The target is a bacterial HEPN domain-containing protein. Its site is mostly helical, with aromatic and other nonpolar side chains set among histidines and charged residues, and we approach it with a 63-residue minibinder.

Here is the target: MTKEHAEHNESACDFLLESEKYNDWVVTTAFYSALHFVQHEIFPLTIGDDTWENFDDYFAYRLKNESRTINKHSVTDELVKVHFNVALTNYRFLSDSCWNARYKRYKVSIDLAKAARRRLAQLKEFLTN

And here is our starting binder: SEAEERRMSTEQFENLIEYMSEYETDDEIDAMLADDEDDDDEGRALFARLWRRYRRRRLARRQ

Predicted structure:
């Protein structure tokens, strides 16, 4: 399921890249592909005696037991840092690029879109070694 | 063709909207699209129309 969603976003990324007209959406789909790939590899997650089958269950646990405001993206970043540190730079490149694309005033060049696609491929390599 | 490209891009954006809605609130996505009056950005305009349609459909189902 989660891997299927990751692959769907990867295919979307490849399709949108072809025309060079949708650069910010290339970056966005690349990020959501990476997000689902990392979650696929991390879950089920066991810490001590507790196991969470998926990210939503883990986030609900964190929300209930955290004294400060958290969001899903910061928790996912934390999980990548702990469980796939070798891919963290690629993950953060994608998350940062996606954030900047969302605010439009950081126009996404075709070169940045191509870099995002390459960073997704590199991240996938780190997840499978 | 341009018509085929737009049709397939629509499908990709509809799918992306569903994935984004799992991680972002409606207000966050609305804020992302607040400045969508750029006439040169057809992709962003298309995404914004599809998002508003999705949100309306989702609201109607919850009522």

The binder's first helix runs across the site, from the target's F15 and Y22, past W25 and Y32, to K72 and H73. Its other two helices and its loops add further contacts. Every structure and outcome we discuss is a model's prediction, plausible but never verified by measurement. We compare each mutant with the incumbent, the best design so far.

## Mutant 1: Y19->T

Should Y19->T be made, recognition of the target is predicted to stay about the same. On the first helix, tyrosine lies against the target's H5, H8, N9 and H36 and hydrogen-bonds to H8. Threonine instead hydrogen-bonds to N9 and touches Y32 and H36, apparently an even trade. The incumbent stands.

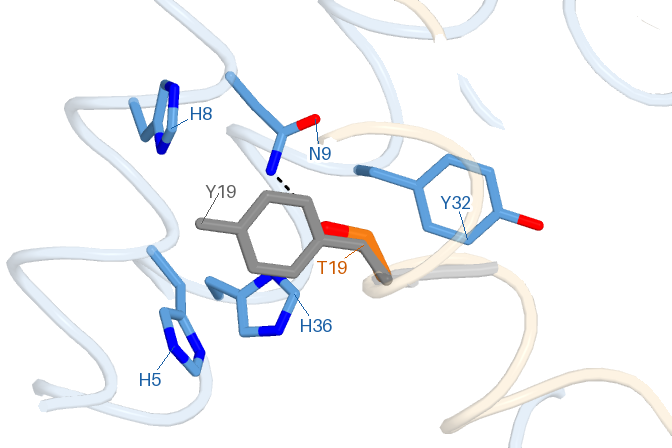
Y19->T, with the old side chain gray, the new one orange, and target residues H5, H8, N9, Y32 and H36 blue. Each close-up shows one of several predicted models, with close polar atoms joined by dashes; the text counts only contacts that most of the models share.

## Mutant 2: Q12->I

For this binder, Q12->I helps predicted binding. Glutamine, also on the first helix, rests on the target's A12 and F15. Isoleucine keeps both and adds the target's L16, which the binder's F13 gives up. This patch is nonpolar, so a hydrocarbon probably suits it better than an amide. We carry I12 forward.

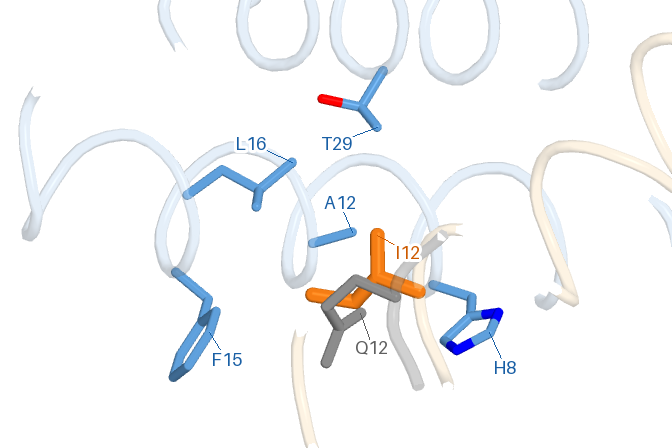
Q12->I beside the target's A12, F15 and L16.

## Mutant 3: D41->N

Computed against the incumbent, D41->N comes out flat for binding. This loop aspartate sits near the target's D24, negative beside negative, and asparagine replaces that pairing with a hydrogen bond. The chemistry sounds favorable, but may count for little in a loop. We keep D41.

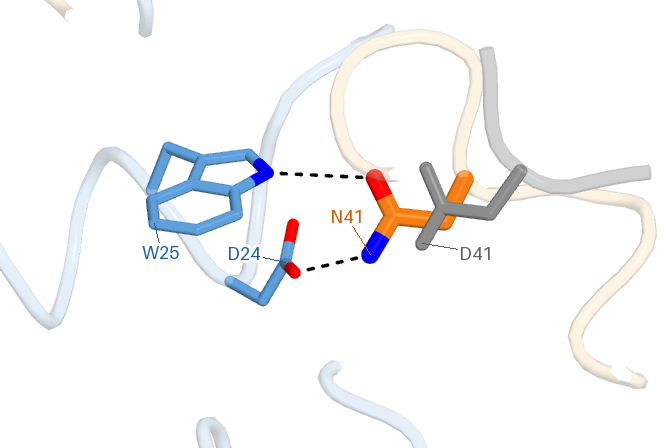
D41->N near the target's D24 and W25.

## Mutant 4: L16->V

Against the target, L16->V makes for a worse binder in the model. From the middle of the first helix, leucine reaches the target's W25, T28, T29 and Y32. The shorter valine only grazes W25, T28 and T29, and a salt bridge from binder E42 to target K21 also disappears. Leucine stays.

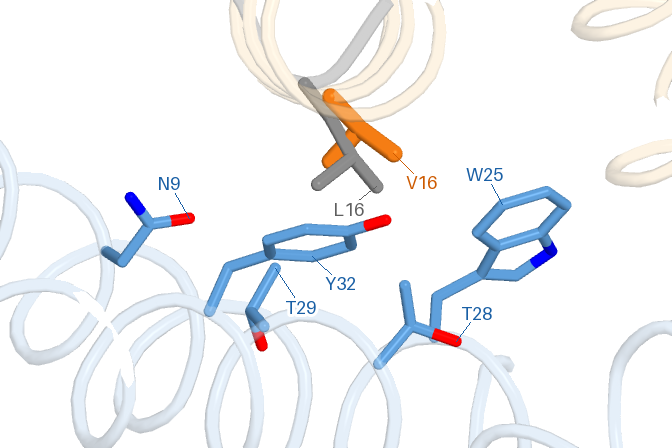
L16->V facing the target's W25, T28, T29 and Y32.

## Mutant 5: I12->L

The I12->L change is predicted to hurt binding badly. Both isomers meet the target's A12, F15 and L16, so the contacts alone don't explain the drop. Perhaps isoleucine, which branches closer to the backbone, fits the patch in a way leucine cannot. We hold on to I12.

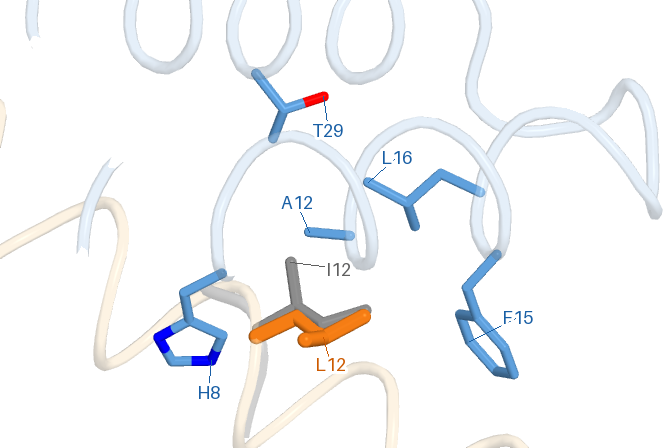
I12->L against the target's A12, F15 and L16.

## Mutant 6: R44->W

Bearing the R44->W substitution, the binder is expected to bind with much the same strength. In the incumbent, this third-helix arginine lies against the target's R105, another positive charge. Tryptophan hydrogen-bonds to the target's D24 and contacts W25, R102 and K104, while binder E24 settles against R102. A broader footprint brings no clear gain, and R44 remains.

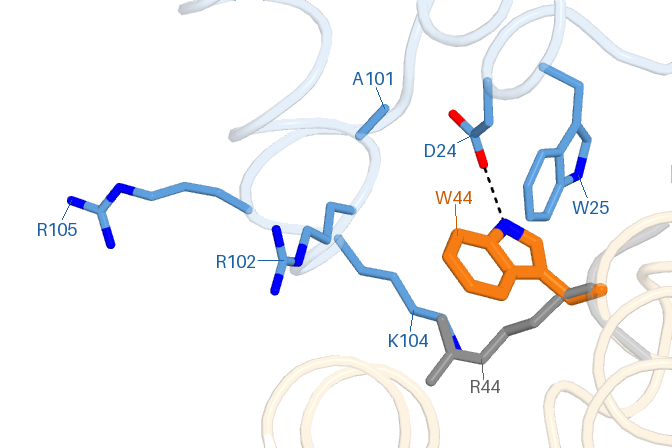
R44->W among the target's D24, W25, R102, K104 and R105.

## Mutant 7: I29->M

Should we make I29->M, modelled recognition continues essentially unaltered. This second-helix isoleucine only brushes the target's Y103, and methionine finds no lasting partner, so there was probably little to lose. Binder E42 drops its salt bridge to target K21 at no evident cost. The incumbent is unchanged.

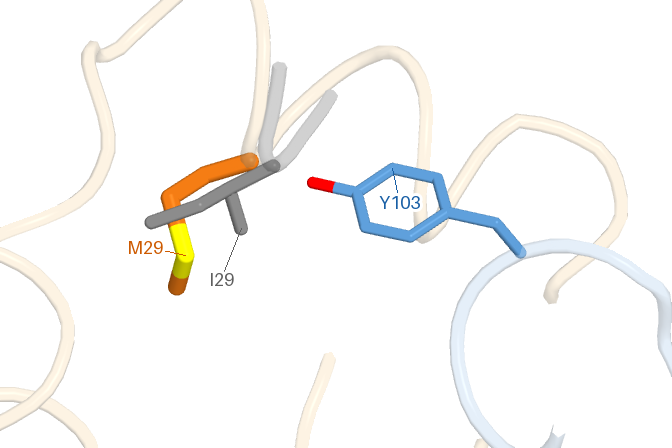
I29->M with the target's Y103.

## Mutant 8: L16->T

For this binder, L16->T is predicted to be binding-neutral. Threonine gives up leucine's packing and merely skims the target's T28 and T29. Why does it escape the penalty of valine, which is about the same size? Shifts elsewhere may compensate: binder E24 now presses on the target's H73 and W99, binder M32 reaches W25, and binder R44 loses its like-charge pairing with R105, although the E42 salt bridge goes again. We retain leucine.

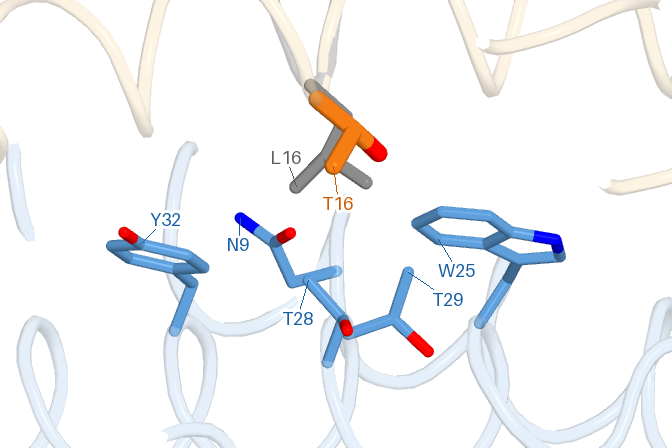
L16->T facing the target's W25, T28, T29 and Y32.

## Mutant 9: Y19->T

Computed against the incumbent that now carries I12, Y19->T is positive for binding. Here tyrosine contacts the target's H5, N9 and H36, whereas threonine rests on Y32. Notice that this tyrosine lacks the hydrogen bond to target H8 that it had at the start, which may make it cheaper to replace. The same substitution can fare differently in a new background, and T19 joins I12.

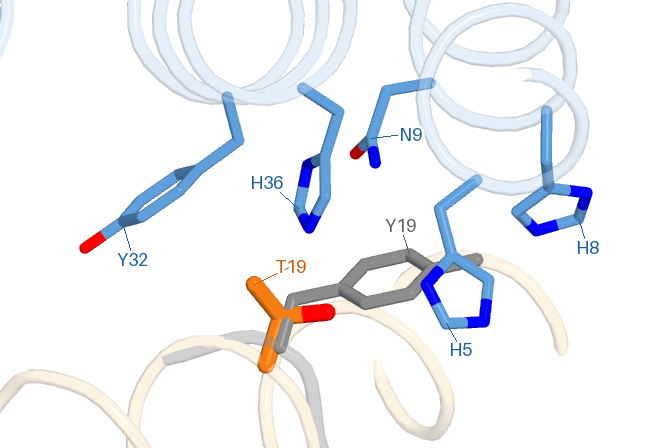
Y19->T amid the target's H5, N9, Y32 and H36.

## Mutant 10: L16->M

Against the target, L16->M makes for a poorer predicted binder. Leucine currently touches the target's W25, T28 and Y32, and methionine exchanges Y32 for T29. Losing Y32 cannot be the whole explanation, since threonine lost it too without harm. Methionine's flexible chain may cost more to hold in place. We stay with leucine.

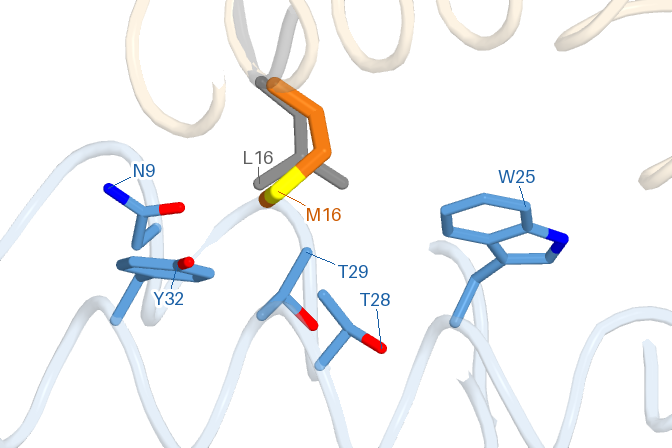
L16->M beside the target's W25, T28, T29 and Y32.

## Mutant 11: N15->Y

The N15->Y change is neutral for computed binding. This first-helix asparagine leans on the target's H8. Tyrosine preserves that contact and adds a hydrogen bond to H5, while binder Y23 picks up target Y32. The new bond may do little more than replace one to water. N15 stays.

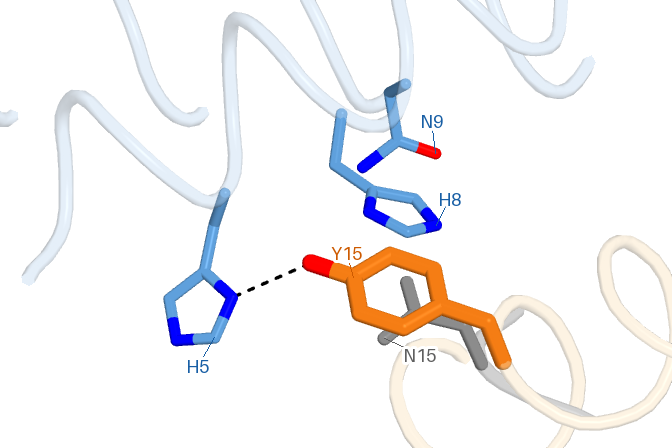
N15->Y near the target's H5, H8 and N9.

## Mutant 12: D41->N

Bearing D41->N on top of I12 and T19, the binder has about the same predicted affinity. Once more, a like-charge pairing with the target's D24 becomes a hydrogen bond. With this result in both backgrounds, that repulsion seems a minor matter, and we leave D41 alone.

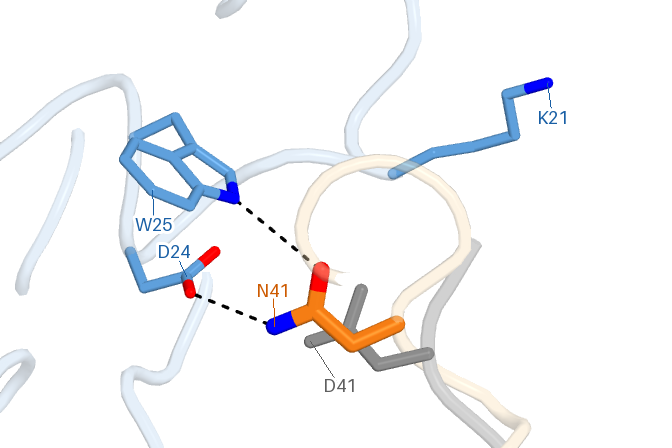
D41->N with the target's K21, D24 and W25.

## Mutant 13: Y23->D

Should Y23->D be made, recognition is expected to deteriorate. At the end of the first helix, tyrosine nestles among the target's L35, F55, K72 and H73 and hydrogen-bonds to Q39. Aspartate keeps only L35 of these, turning to Y32 and hydrogen-bonding to H36.

Binder T19 and E22 gain hydrogen bonds to the target's N9 and H5, while binder E24 loses its salt bridge to R102. The new polar contacts apparently cannot replace the ring's reach and packing, so we keep Y23.

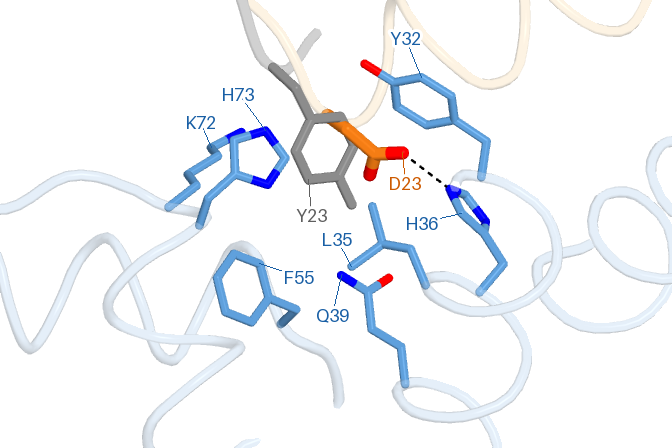
Y23->D among the target's L35, H36, Q39, F55, K72 and H73.

## Mutant 14: N15->H

For this binder, N15->H is binding-neutral in the model. Like tyrosine, histidine keeps asparagine's contact with the target's H8 and hydrogen-bonds to H5, and binder Y23 again gains target Y32. Different rings give the same answer, suggesting that reaching H5 from here is worth little. The incumbent stands.

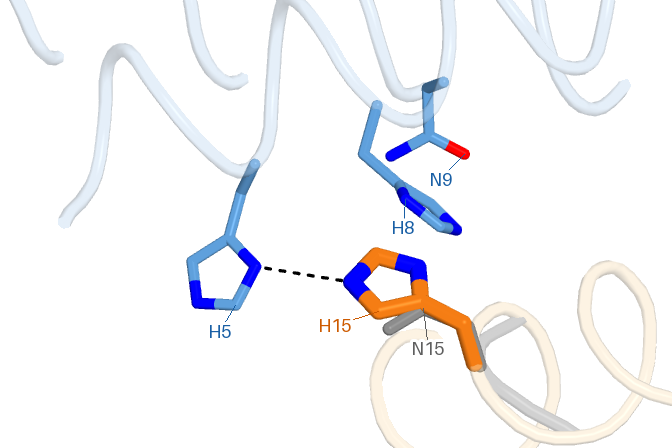
N15->H near the target's H5, H8 and N9.

## Mutant 15: F13->V

Computed against the incumbent, F13->V is strongly negative for binding. This first-helix phenylalanine sets its ring against the target's W25, while valine makes no sustained contact with the target. Binder Y23 gains target Y32, but that is no rescue. The lost aromatic packing is the likely cause, and F13 remains.

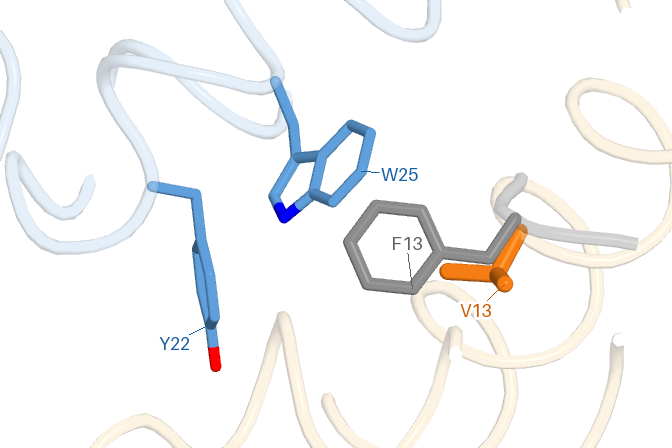
F13->V beside the target's Y22 and W25.

## Mutant 16: E24->V

Against the target, E24->V makes for a binder of similar predicted strength. From the loop after the first helix, glutamate hydrogen-bonds to the target's Y32 and H73 and forms a salt bridge with R102. Valine scarcely reaches H73, though binder Y23 gains target Y32. Those polar bonds may only just repay the cost of taking glutamate out of water. We keep E24.

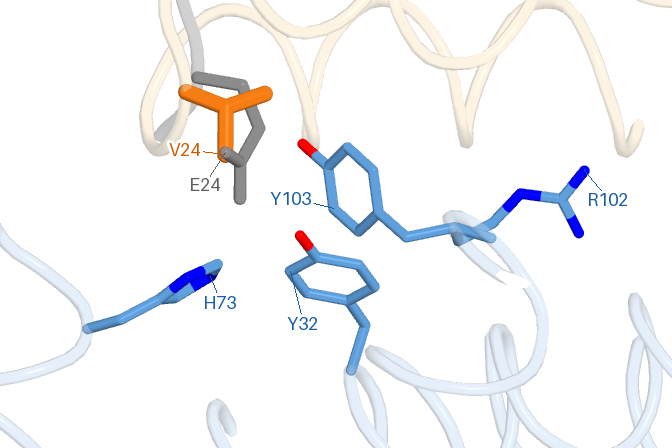
E24->V with the target's Y32, H73 and R102.

## Mutant 17: S9->V

The S9->V change is predicted to help binding. Early in the first helix, serine makes only glancing contact with the target's F15, L16 and Y22. Valine sits against the Y22 ring, and its extra nonpolar bulk plausibly suits these surroundings better than a small hydroxyl group. We carry V9 forward.

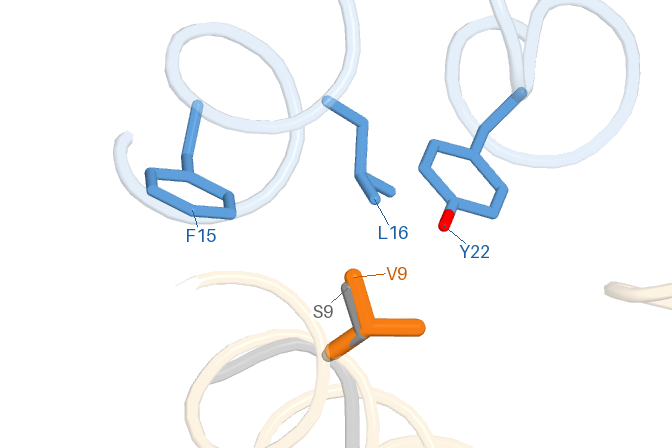
S9->V facing the target's F15, L16 and Y22.

## Mutant 18: E22->F

Bearing the E22->F substitution, the binder holds the target with roughly unchanged modelled strength. This first-helix position hydrogen-bonds to the target's K72 through the backbone, and that bond survives the swap. Phenylalanine adds contact with the target's D56, but a carboxylate is probably an unrewarding partner for a nonpolar ring. E22 stays.

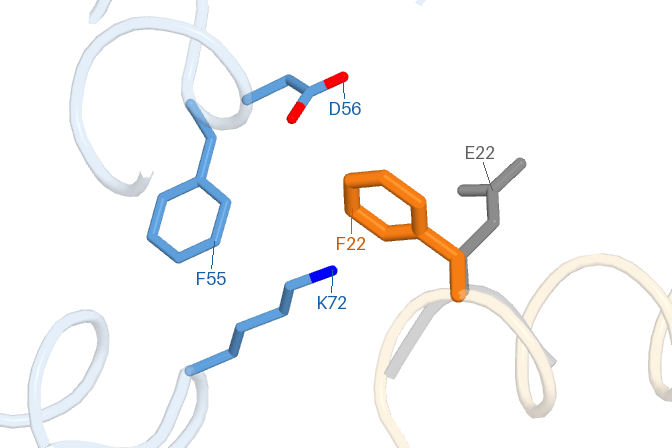
E22->F near the target's F55, D56 and K72.

## The best design and what the target wants

The best design of the series carries S9->V/Q12->I/Y19->T. It is predicted to bind far better than the starting binder, and its interface is modelled with confidence.

Here is its sequence: SEAEERRMVTEIFENLIETMSEYETDDEIDAMLADDEDDDDEGRALFARLWRRYRRRRLARRQ

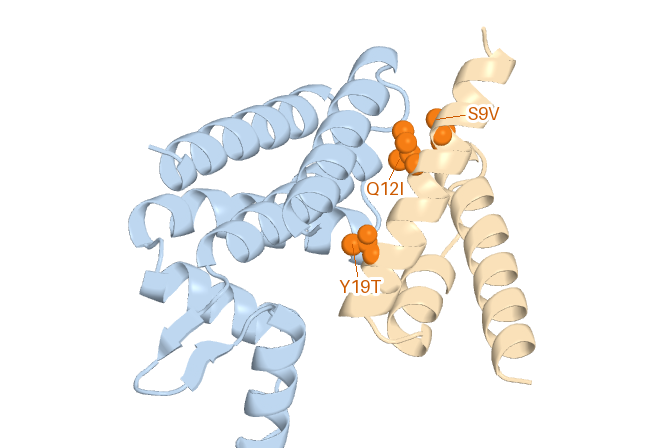
The whole complex, with the target pale blue, the binder pale orange, and the binder's V9, I12 and T19 side chains as orange spheres.

So what does this target want? The predictions favor a first helix with well-fitted nonpolar side chains: valine at 9 against the target's Y22, isoleucine at 12 on its A12, F15 and L16, and phenylalanine at 13 on its W25. Further along, they favor tyrosine at 23, reaching the target's F55 and Q39, and, with I12 present, threonine at 19 against its Y32. Nothing tried at binder position 16 beats leucine, although threonine matches it.

They give little reward for added contacts at binder positions 15, 22 and 44, or for relieving like charges at 41, and they tolerate the substitutions tried at 24 and 29. What they advise against is valine or methionine at 16, aspartate at 23 and, above all, leucine at 12 or valine at 13. Being nonpolar is not enough on this surface, where the predictions favor a particular size and shape at each position.